User: The target is a rhodanese domain-containing protein from a viral metagenome, possibly just one domain of it: MEWFIKKKSDNIQVGFENMKLAIENKYVIINTLPIDEQSCLIYSTIHANTEETIINNMLLKDEDNIIIIYGRNSTDKSPNIKCDQLKQLGFDKVYIYNGGLFEWLLLQNIYGESEFPTTINCKDLLIFREPTIKIP

The starting design is an 81-residue minibinder: SNSLVSEATKQELRELLRSFKFTEDEIKEIIARLDEKEPDMLATGQRIVAIIKEKNQVNKPKIPRLLEILHKIEAEIDENQ

Modelled complex:
């Protein structure tokens, strides 16, 4: 009788070229960023507020969908957790963009917004903060 | 030192930045950002790219190595905090 050893995740990871194709082909793109960090996303990413509805509709239609998941950066483990959850629901074409939003924004700065689009102009991510010391 | 980023990885970055024609003062600035208690990697990466563009040194073959080193730095920060 052989032991069944739990293997580490073998979720398929993709690069930024595959993200560009996903945008062009209108594949489903979801993110695992916190709900309060949805203001600047890779172009065509569905907002976390609408994710459950969209996923449930895909299950009802029983379509052969391609789904790509990304998080904050290459050390973010939440895309793997989401990927496993979707596979348990019966999705078999689920992939992880390993570089995440961090890599995409660097590439946008290098190559431009038309090459690496986002949902809004992420150069405006510099948040004005009230000074910690109030001058009378 | 109290840095979250290893000296070996910082040296890899210094060598790459020199290949992009960074001055030693610019390299010192970038390394100082990595030595902060809580490095801001988005801001640091954007600063590196800004200097590369200012010097007209966008070199497509070197971009994969830059991303690789930045991801390595992210991993070290994550492991050591």
């Amino acid at each position: 009788m052989e032991w069944f050893i739990k293997k580490k995740s073998d979720n398929i990871q993709v690069g930024f070229e595959n993200m560009k194709l996903a945008i062009e082909n209108k594949y489903v793109i979801i993110n695992t960023l916190p709900i309060d960090e949805q203001s600047c996303l890779i172009y065509s990413t569905i907002h976390a507020n609408t994710e459950e509805t969209i996923i449930n509709n895909m299950l009802l239609k029983d379509e052969d969908n391609i789904i790509i998941i990304y998080g904050r950066n290459s050390t973010d483990k939440s895309p793997n957790i989401k990927c496993d959850q979707l596979k348990q629901l019966g999705f078999d074409k689920v992939y992880i963009y390993n570089g995440g939003l961090f890599e995409w924004l660097l590439l946008q700065n290098i190559y431009g917004e038309s090459e690496f689009p986002t949902t809004i102009n992420c150069k405006d991510l510099l948040i004005f903060r009230e000074p910690t010391i109030k001058i009378p | 030192s109290n840095s979250l980023v290893s000296e070996a990885t910082k040296q890899e970055l210094r060598e790459l930045l020199r290949s992009f024609k960074f001055t030693e003062d610019e390299i010192k600035e970038i390394i100082a950002r990595l030595d902060e208690k809580e490095p801001d990697m988005l801001a640091t990466g954007q600063r590196i790219v800004a200097i590369i563009k200012e010097k007209n040194q966008v070199n497509k073959p070197k971009i994969p190595r830059l991303l690789e080193i930045l991801h390595k730095i992210e991993a070290e920060i994550d492991e050591n905090q």

Where do they meet?

Expert: The site combines a helical stretch of the target, including F102, E103, L105, L106, L107, N109, I110 and Y111, with a loop carrying N73, S74 and T75. The binder faces it with L42, Q46, V49 and K53 on helix 3, and K60, I63, L67, L70, H71, E74 and D78 on helix 4. All structures and binding outcomes here are computer predictions, not measurements.

User: Taking that design as the current lead, what do the binder substitutions K53E and L70Y do?

Expert: Predicted binding is far weaker. In the lead, K53 hydrogen-bonds to the side chain and backbone of target N109, and L70 rests against target F102. The mutant cannot be placed reliably, so its contacts are unknown. Glutamate cannot donate those hydrogen bonds and tyrosine may be too bulky, but either could be responsible.

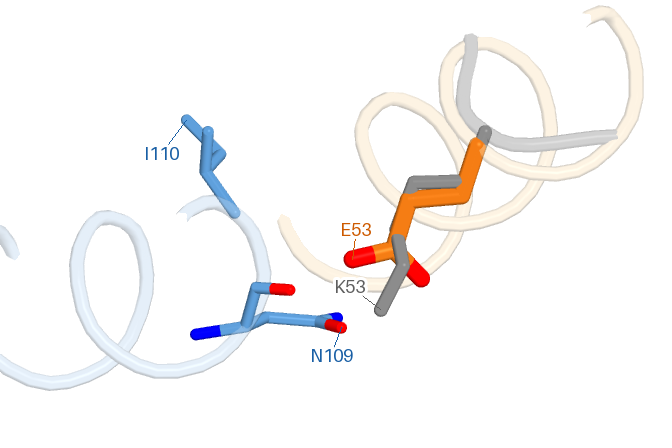
K53E near target N109 and I110, with the mutant overlaid on the earlier pose; old side chains are gray, new ones orange and target residues blue. Throughout, dashed lines are the polar contacts of just the one model drawn; some don't hold up in repeat predictions, and the text doesn't count them.

User: What about A8P with E74H?

Expert: The predicted effect is positive, and this mutant becomes the current lead. Neither residue at position 8, on helix 1, touches the target consistently. H74 keeps the glutamate's packing against target N73 and F102 but gives up its hydrogen bonds to N73 and S74. Binder Q46 also loses its bond to the target L105 backbone. Removing a charge beside an aromatic ring may help, though A8P could contribute.

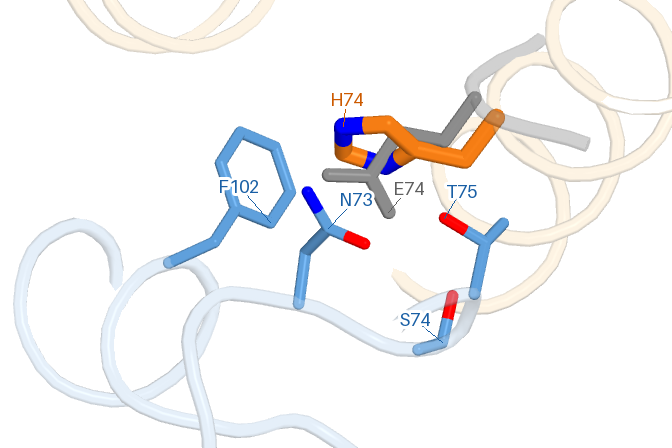
E74H with target N73, S74, T75 and F102.

User: How does I63G fare?

Expert: It is predicted to diminish binding sharply. I63 lies against target I110, whereas glycine only grazes Y111. The likely cost is lost hydrophobic contact, perhaps compounded by glycine loosening helix 4.

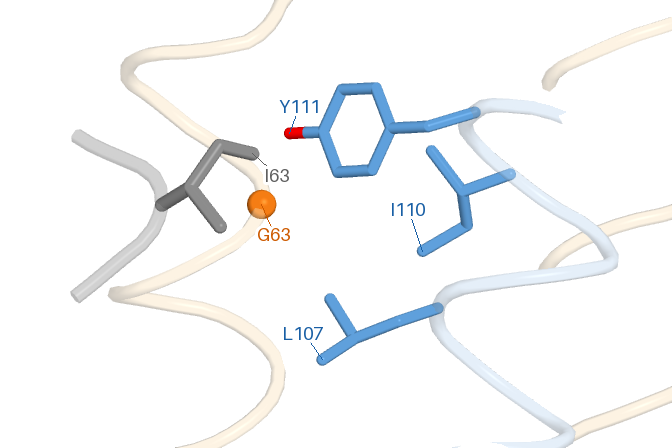
I63G with target L107, I110 and Y111.

User: And Q46L together with L67A?

Expert: Predicted affinity is much lower. L46 still contacts target N109 and L126, but without glutamine's hydrogen bond to N109. L67 sits against target E103 and L107, while alanine scarcely reaches E103. I suspect the gap left at 67, although the pair does not separate the two effects.

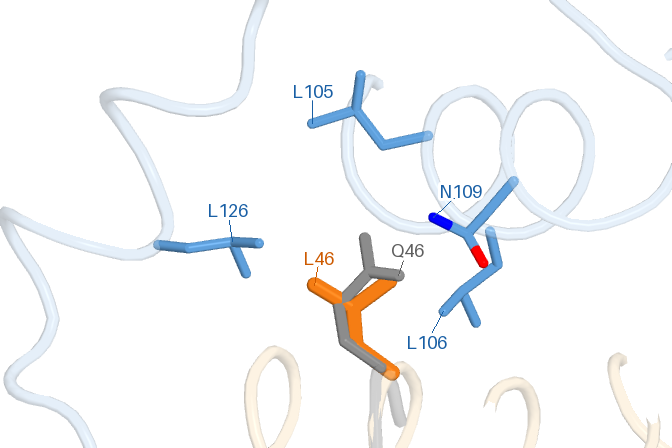
Q46L with target L105, L106, N109 and L126.

User: What happens with H74L?

Expert: It is expected to enhance affinity, so it joins the current lead. Leucine meets the same target residues as histidine, N73 and F102, and its nonpolar side chain plausibly suits the phenylalanine ring better. Elsewhere, binder V58 gains contact with target I110, and K53 loses its hydrogen bond to the N109 side chain.

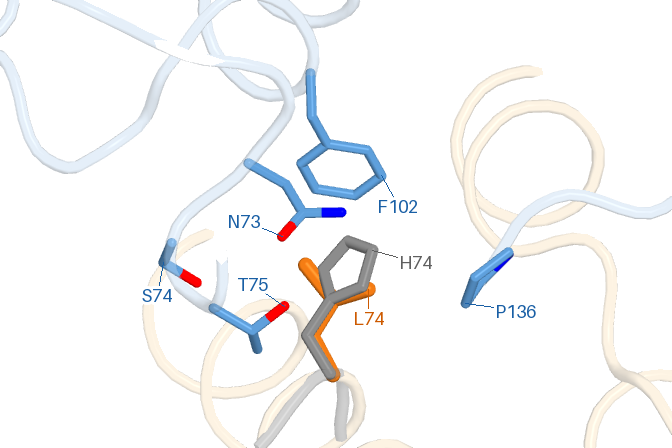
H74L with target N73, S74, T75, F102 and P136.

User: What comes of I63F and L67E?

Expert: The predicted effect is strongly negative. F63 preserves the contact with target I110, but E67 replaces leucine's packing on target E103 and L107 with a negative charge close to E103. Repulsion is a reasonable explanation, though the larger ring at 63 may also disturb the fit. Binder L70 gains contact with target L106, while V58 parts from I110 and H71 from G99.

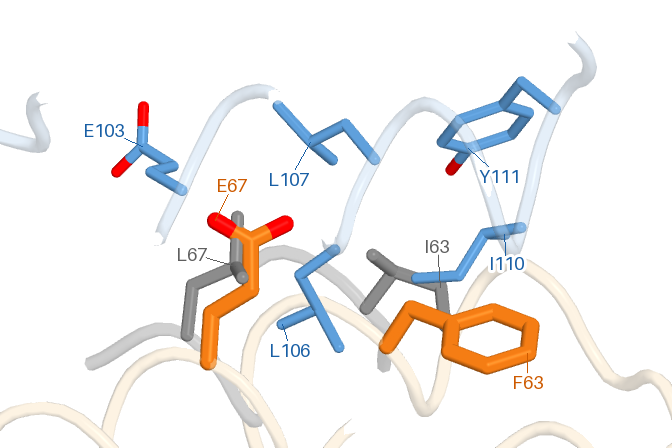
L67E and I63F with target E103, L106, L107, I110 and Y111.

User: What does I77D do?

Expert: Predicted binding is about the same, and the lead keeps I77. Neither side chain at this helix 4 position has a lasting target contact, which probably explains why the charge is tolerated.

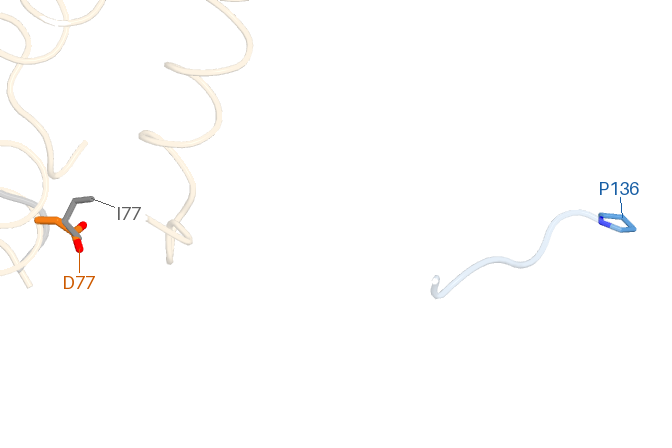
I77D with target P136.

User: And V58A?

Expert: Predicted affinity hardly moves, so valine stays. From a binder loop, V58 leans on target I110 and Y111, while alanine just brushes I110. This hydrophobic contact appears dispensable.

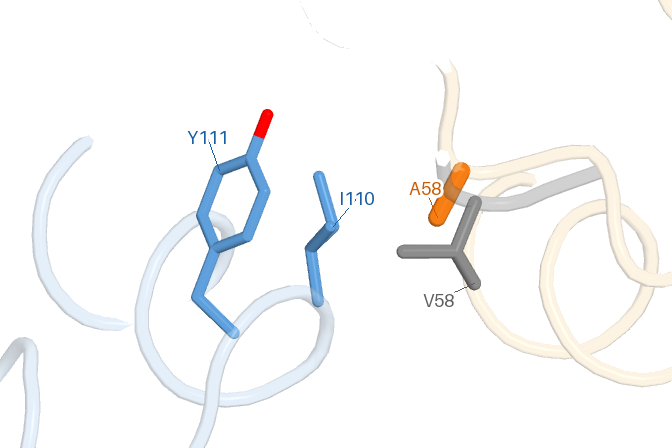
V58A with target I110 and Y111.

User: How about K53R with H71I?

Expert: They are expected to reduce affinity greatly. Arginine moves the hydrogen bond at 53 from the backbone of target N109 to that of I110. H71 hydrogen-bonds to target S74 and E103 and nestles against S74, G99 and F102; isoleucine keeps only the packing on S74. Losing a polar ring at this partly polar spot seems the likelier cause, but neither substitution appears alone.

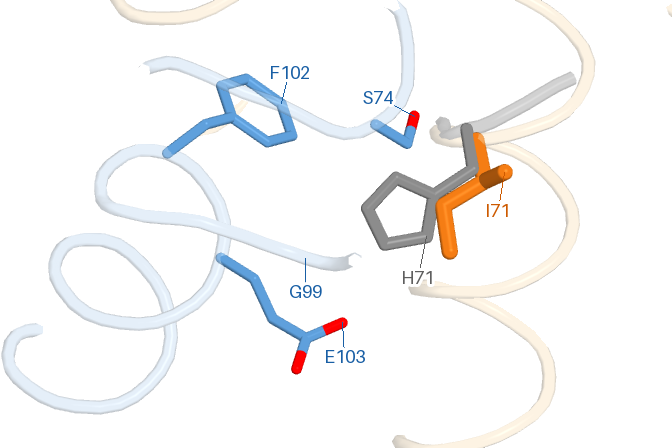
H71I with target S74, G99, F102 and E103.

User: What is the result of P39D and L74A?

Expert: Predicted binding is weaker. Loop position 39 has no stable target contact either way. A74 loses leucine's contacts with target N73 and F102 and only skims T75, while binder M41 picks up F102 and V58 leaves I110. Alanine is probably too short here, although replacing the loop proline could matter too.

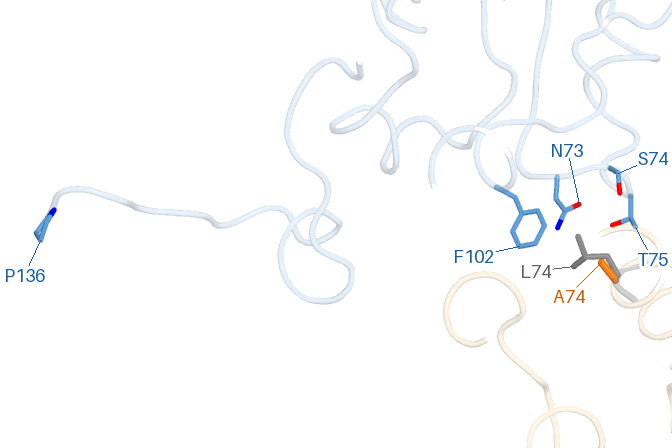
L74A with target N73, S74, T75, F102 and P136.

User: What about E36Y?

Expert: The predicted effect is neutral, and the lead is unchanged. Neither glutamate nor tyrosine at this loop position holds on to the target, so the ring seems to have no partner.

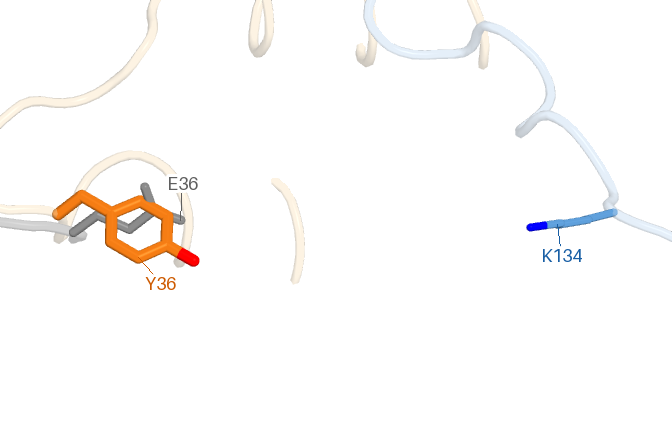
E36Y with target K134.

User: And Q46T plus V49H?

Expert: Predicted affinity is far lower. T46 hydrogen-bonds to target N109, which Q46 only grazes in the current lead. V49 contacts both N109 and I110, but H49 retains only I110. Binder K53 also loses its bond to the N109 backbone, V58 leaves I110, and M41 gains F102. A larger, polar ring at 49 may unsettle this region, though T46 could share the blame.

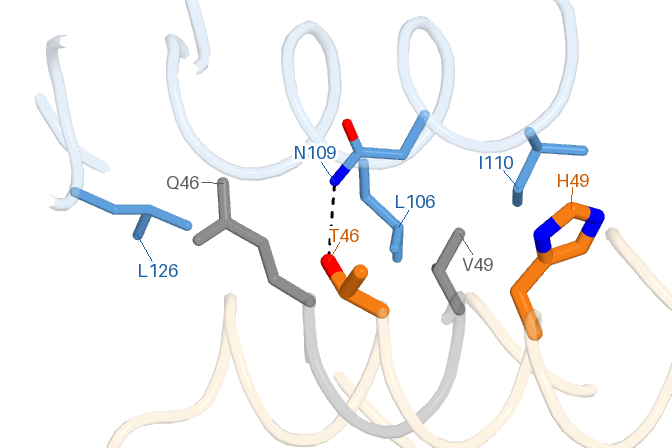
V49H and Q46T with target L106, N109, I110 and L126.

User: What does P64L do?

Expert: It is predicted to boost binding and is carried into the current lead. P64 has no consistent target contact, whereas leucine reaches target F16. Binder Q46 also settles against target L106. The new hydrophobic contact is a plausible reason, and removing proline may also favor helix 4.

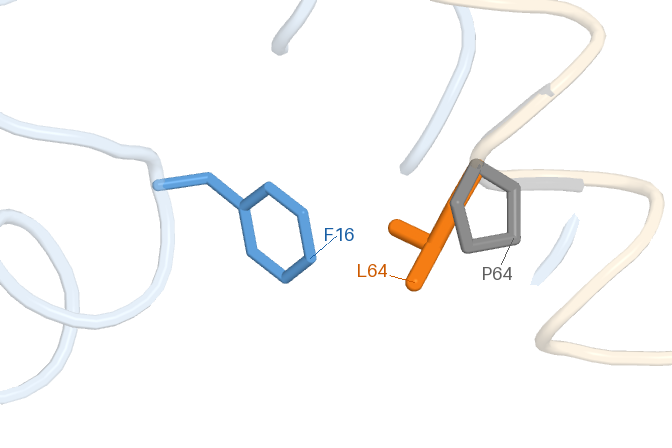
P64L with target F16.

User: How do E38D and L42R fare?

Expert: Predicted binding is essentially unchanged, so neither is kept. Loop position 38 stays clear of the target. L42 lies against target F102, L105 and L106, whereas arginine gives up that packing and approaches the like-charged target R72. Binder H71 also loses contact with F102. New hydrogen bonds, from Q46 to the target L105 backbone and from Q46 and K53 to N109, may compensate, but the contacts do not clearly explain this tolerance.

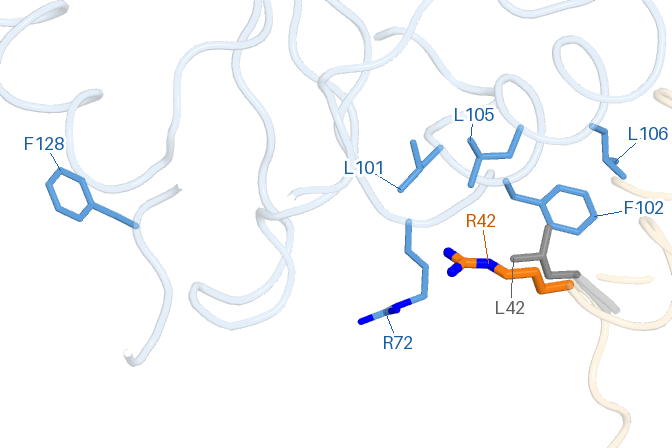
L42R with target R72, L101, F102, L105, L106 and F128.

User: What about D78S?

Expert: The predicted effect is negligible, and D78 stays. Both side chains touch target T75, so the negative charge appears unnecessary there.

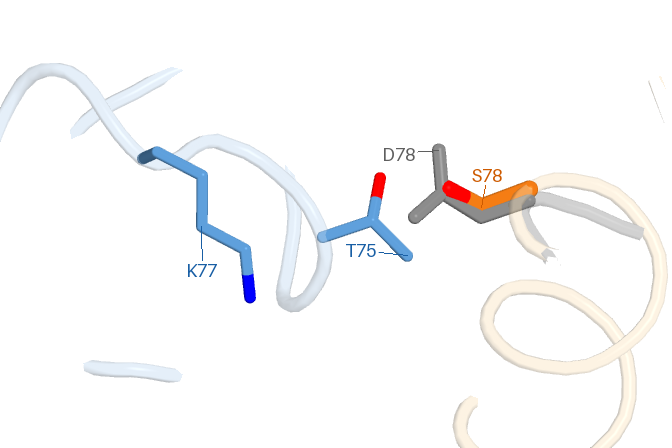
D78S with target T75 and K77.

User: And V49I with N56G?

Expert: Predicted affinity stays level, leaving the lead as it is. I49 keeps valine's contacts with target N109 and I110 and adds L106, but binder Q46 loses L106. Loop position 56 makes no steady contact before or after.

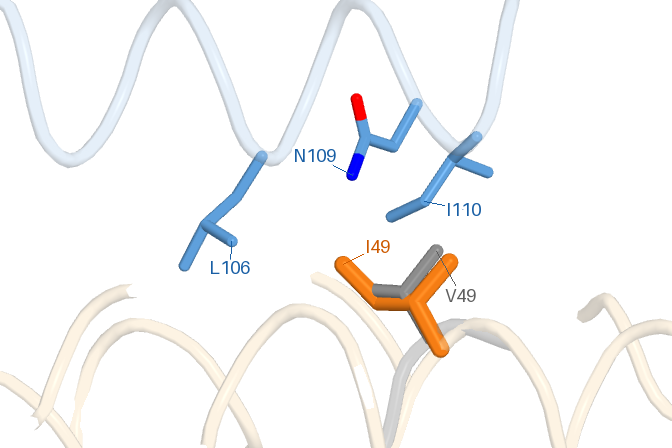
V49I with target L106, N109 and I110.

User: What does V49I do alone?

Expert: Predicted binding is again about the same, and valine is retained. Isoleucine reaches target L106 as Q46 lets go of it, and binder V58 loses target Y111. The extra carbon seems to trade contacts without a net gain.

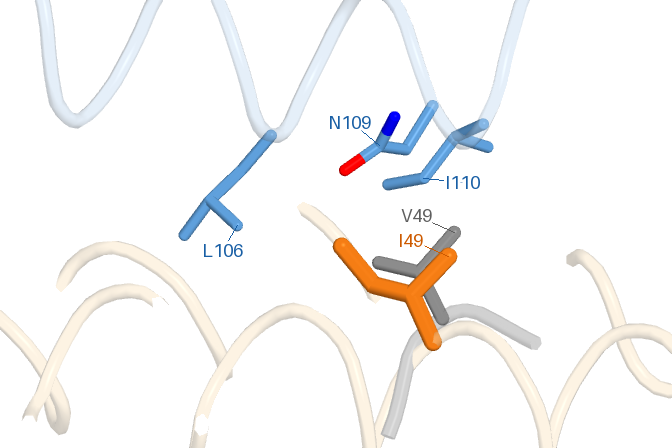
V49I with target L106, N109 and I110.

User: And E38D alone?

Expert: It is expected to leave affinity much as it is, and is not kept. It shortens an acidic side chain that has no steady target contact. This suggests that E38D was not masking a large effect of L42R.

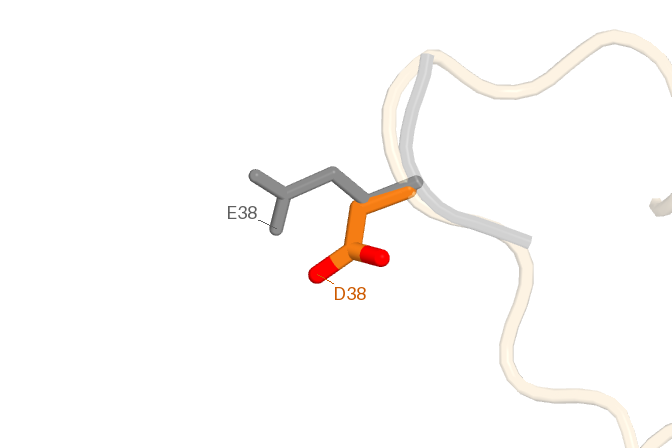
E38D, with no target residue close enough to be drawn.

User: What happens with Q46I?

Expert: Predicted affinity is similar, so glutamine stays. Q46 touches target L106, while isoleucine touches L126 instead, and binder L42 loses L106. Position 46 evidently can do without a polar side chain, which hints that L67A was the costlier partner of Q46L.

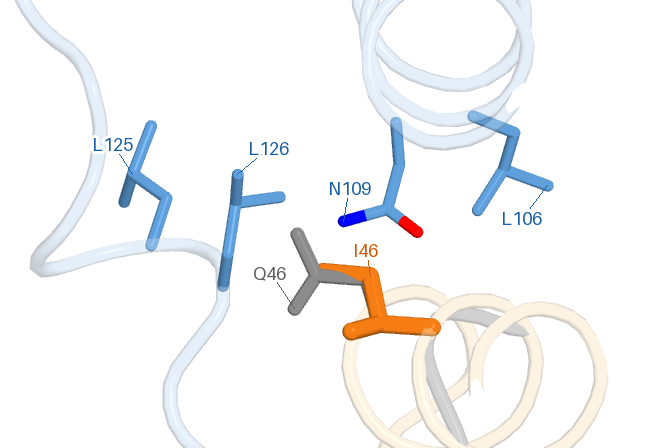
Q46I with target L106, N109, L125 and L126, with the old binder overlaid on the new pose.

User: Which design comes out best overall?

Expert: It is the one carrying A8P, P64L and E74L, the last reached by way of histidine: SNSLVSEPTKQELRELLRSFKFTEDEIKEIIARLDEKEPDMLATGQRIVAIIKEKNQVNKPKILRLLEILHKILAEIDENQ

Its predicted binding is far stronger than the starting design's, and its interface is modelled with confidence.

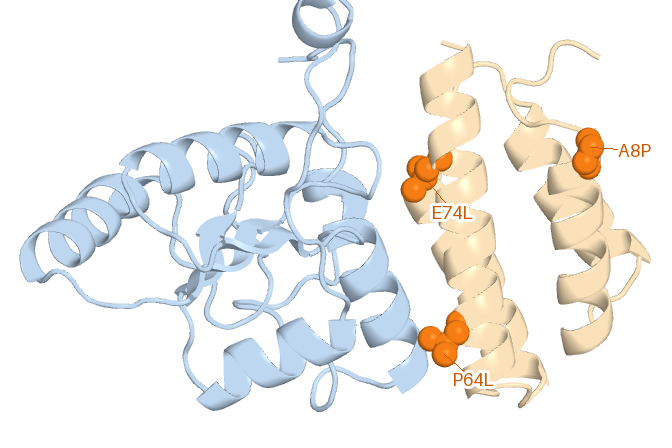
The final complex, with the target pale blue, the binder pale orange and side chains that differ from the start as orange spheres.

User: So what does this target want from a binder?

Expert: The predictions favor a largely hydrophobic face on helix 4. The clearest evidence, from single substitutions, supports I63 against target I110, L64 against F16, and L74 against N73 and F102. They also favor keeping L67 against target E103 and L107, L70 against F102, and the polar H71 bonded to S74 and E103. On helix 3, they favor valine or isoleucine at 49 beside target N109 and I110, and K53 bonded to the N109 backbone. The evidence for keeping 53, 67, 70 and 71 comes only from paired substitutions.

Glycine at 63 is the clearest thing to avoid. Mutants with alanine at 67 or 74, glutamate at 67 near target E103, isoleucine at 71 or histidine at 49 also have weaker predicted binding, as does the K53E and L70Y pair. Binder positions 42, 46, 58 and 78 touch the target yet accept some changes, and the substitutions at 36, 38, 56 and 77 bring no predicted gain. Binder K60 forms a salt bridge with target E17 in the final model, but its contribution is untested.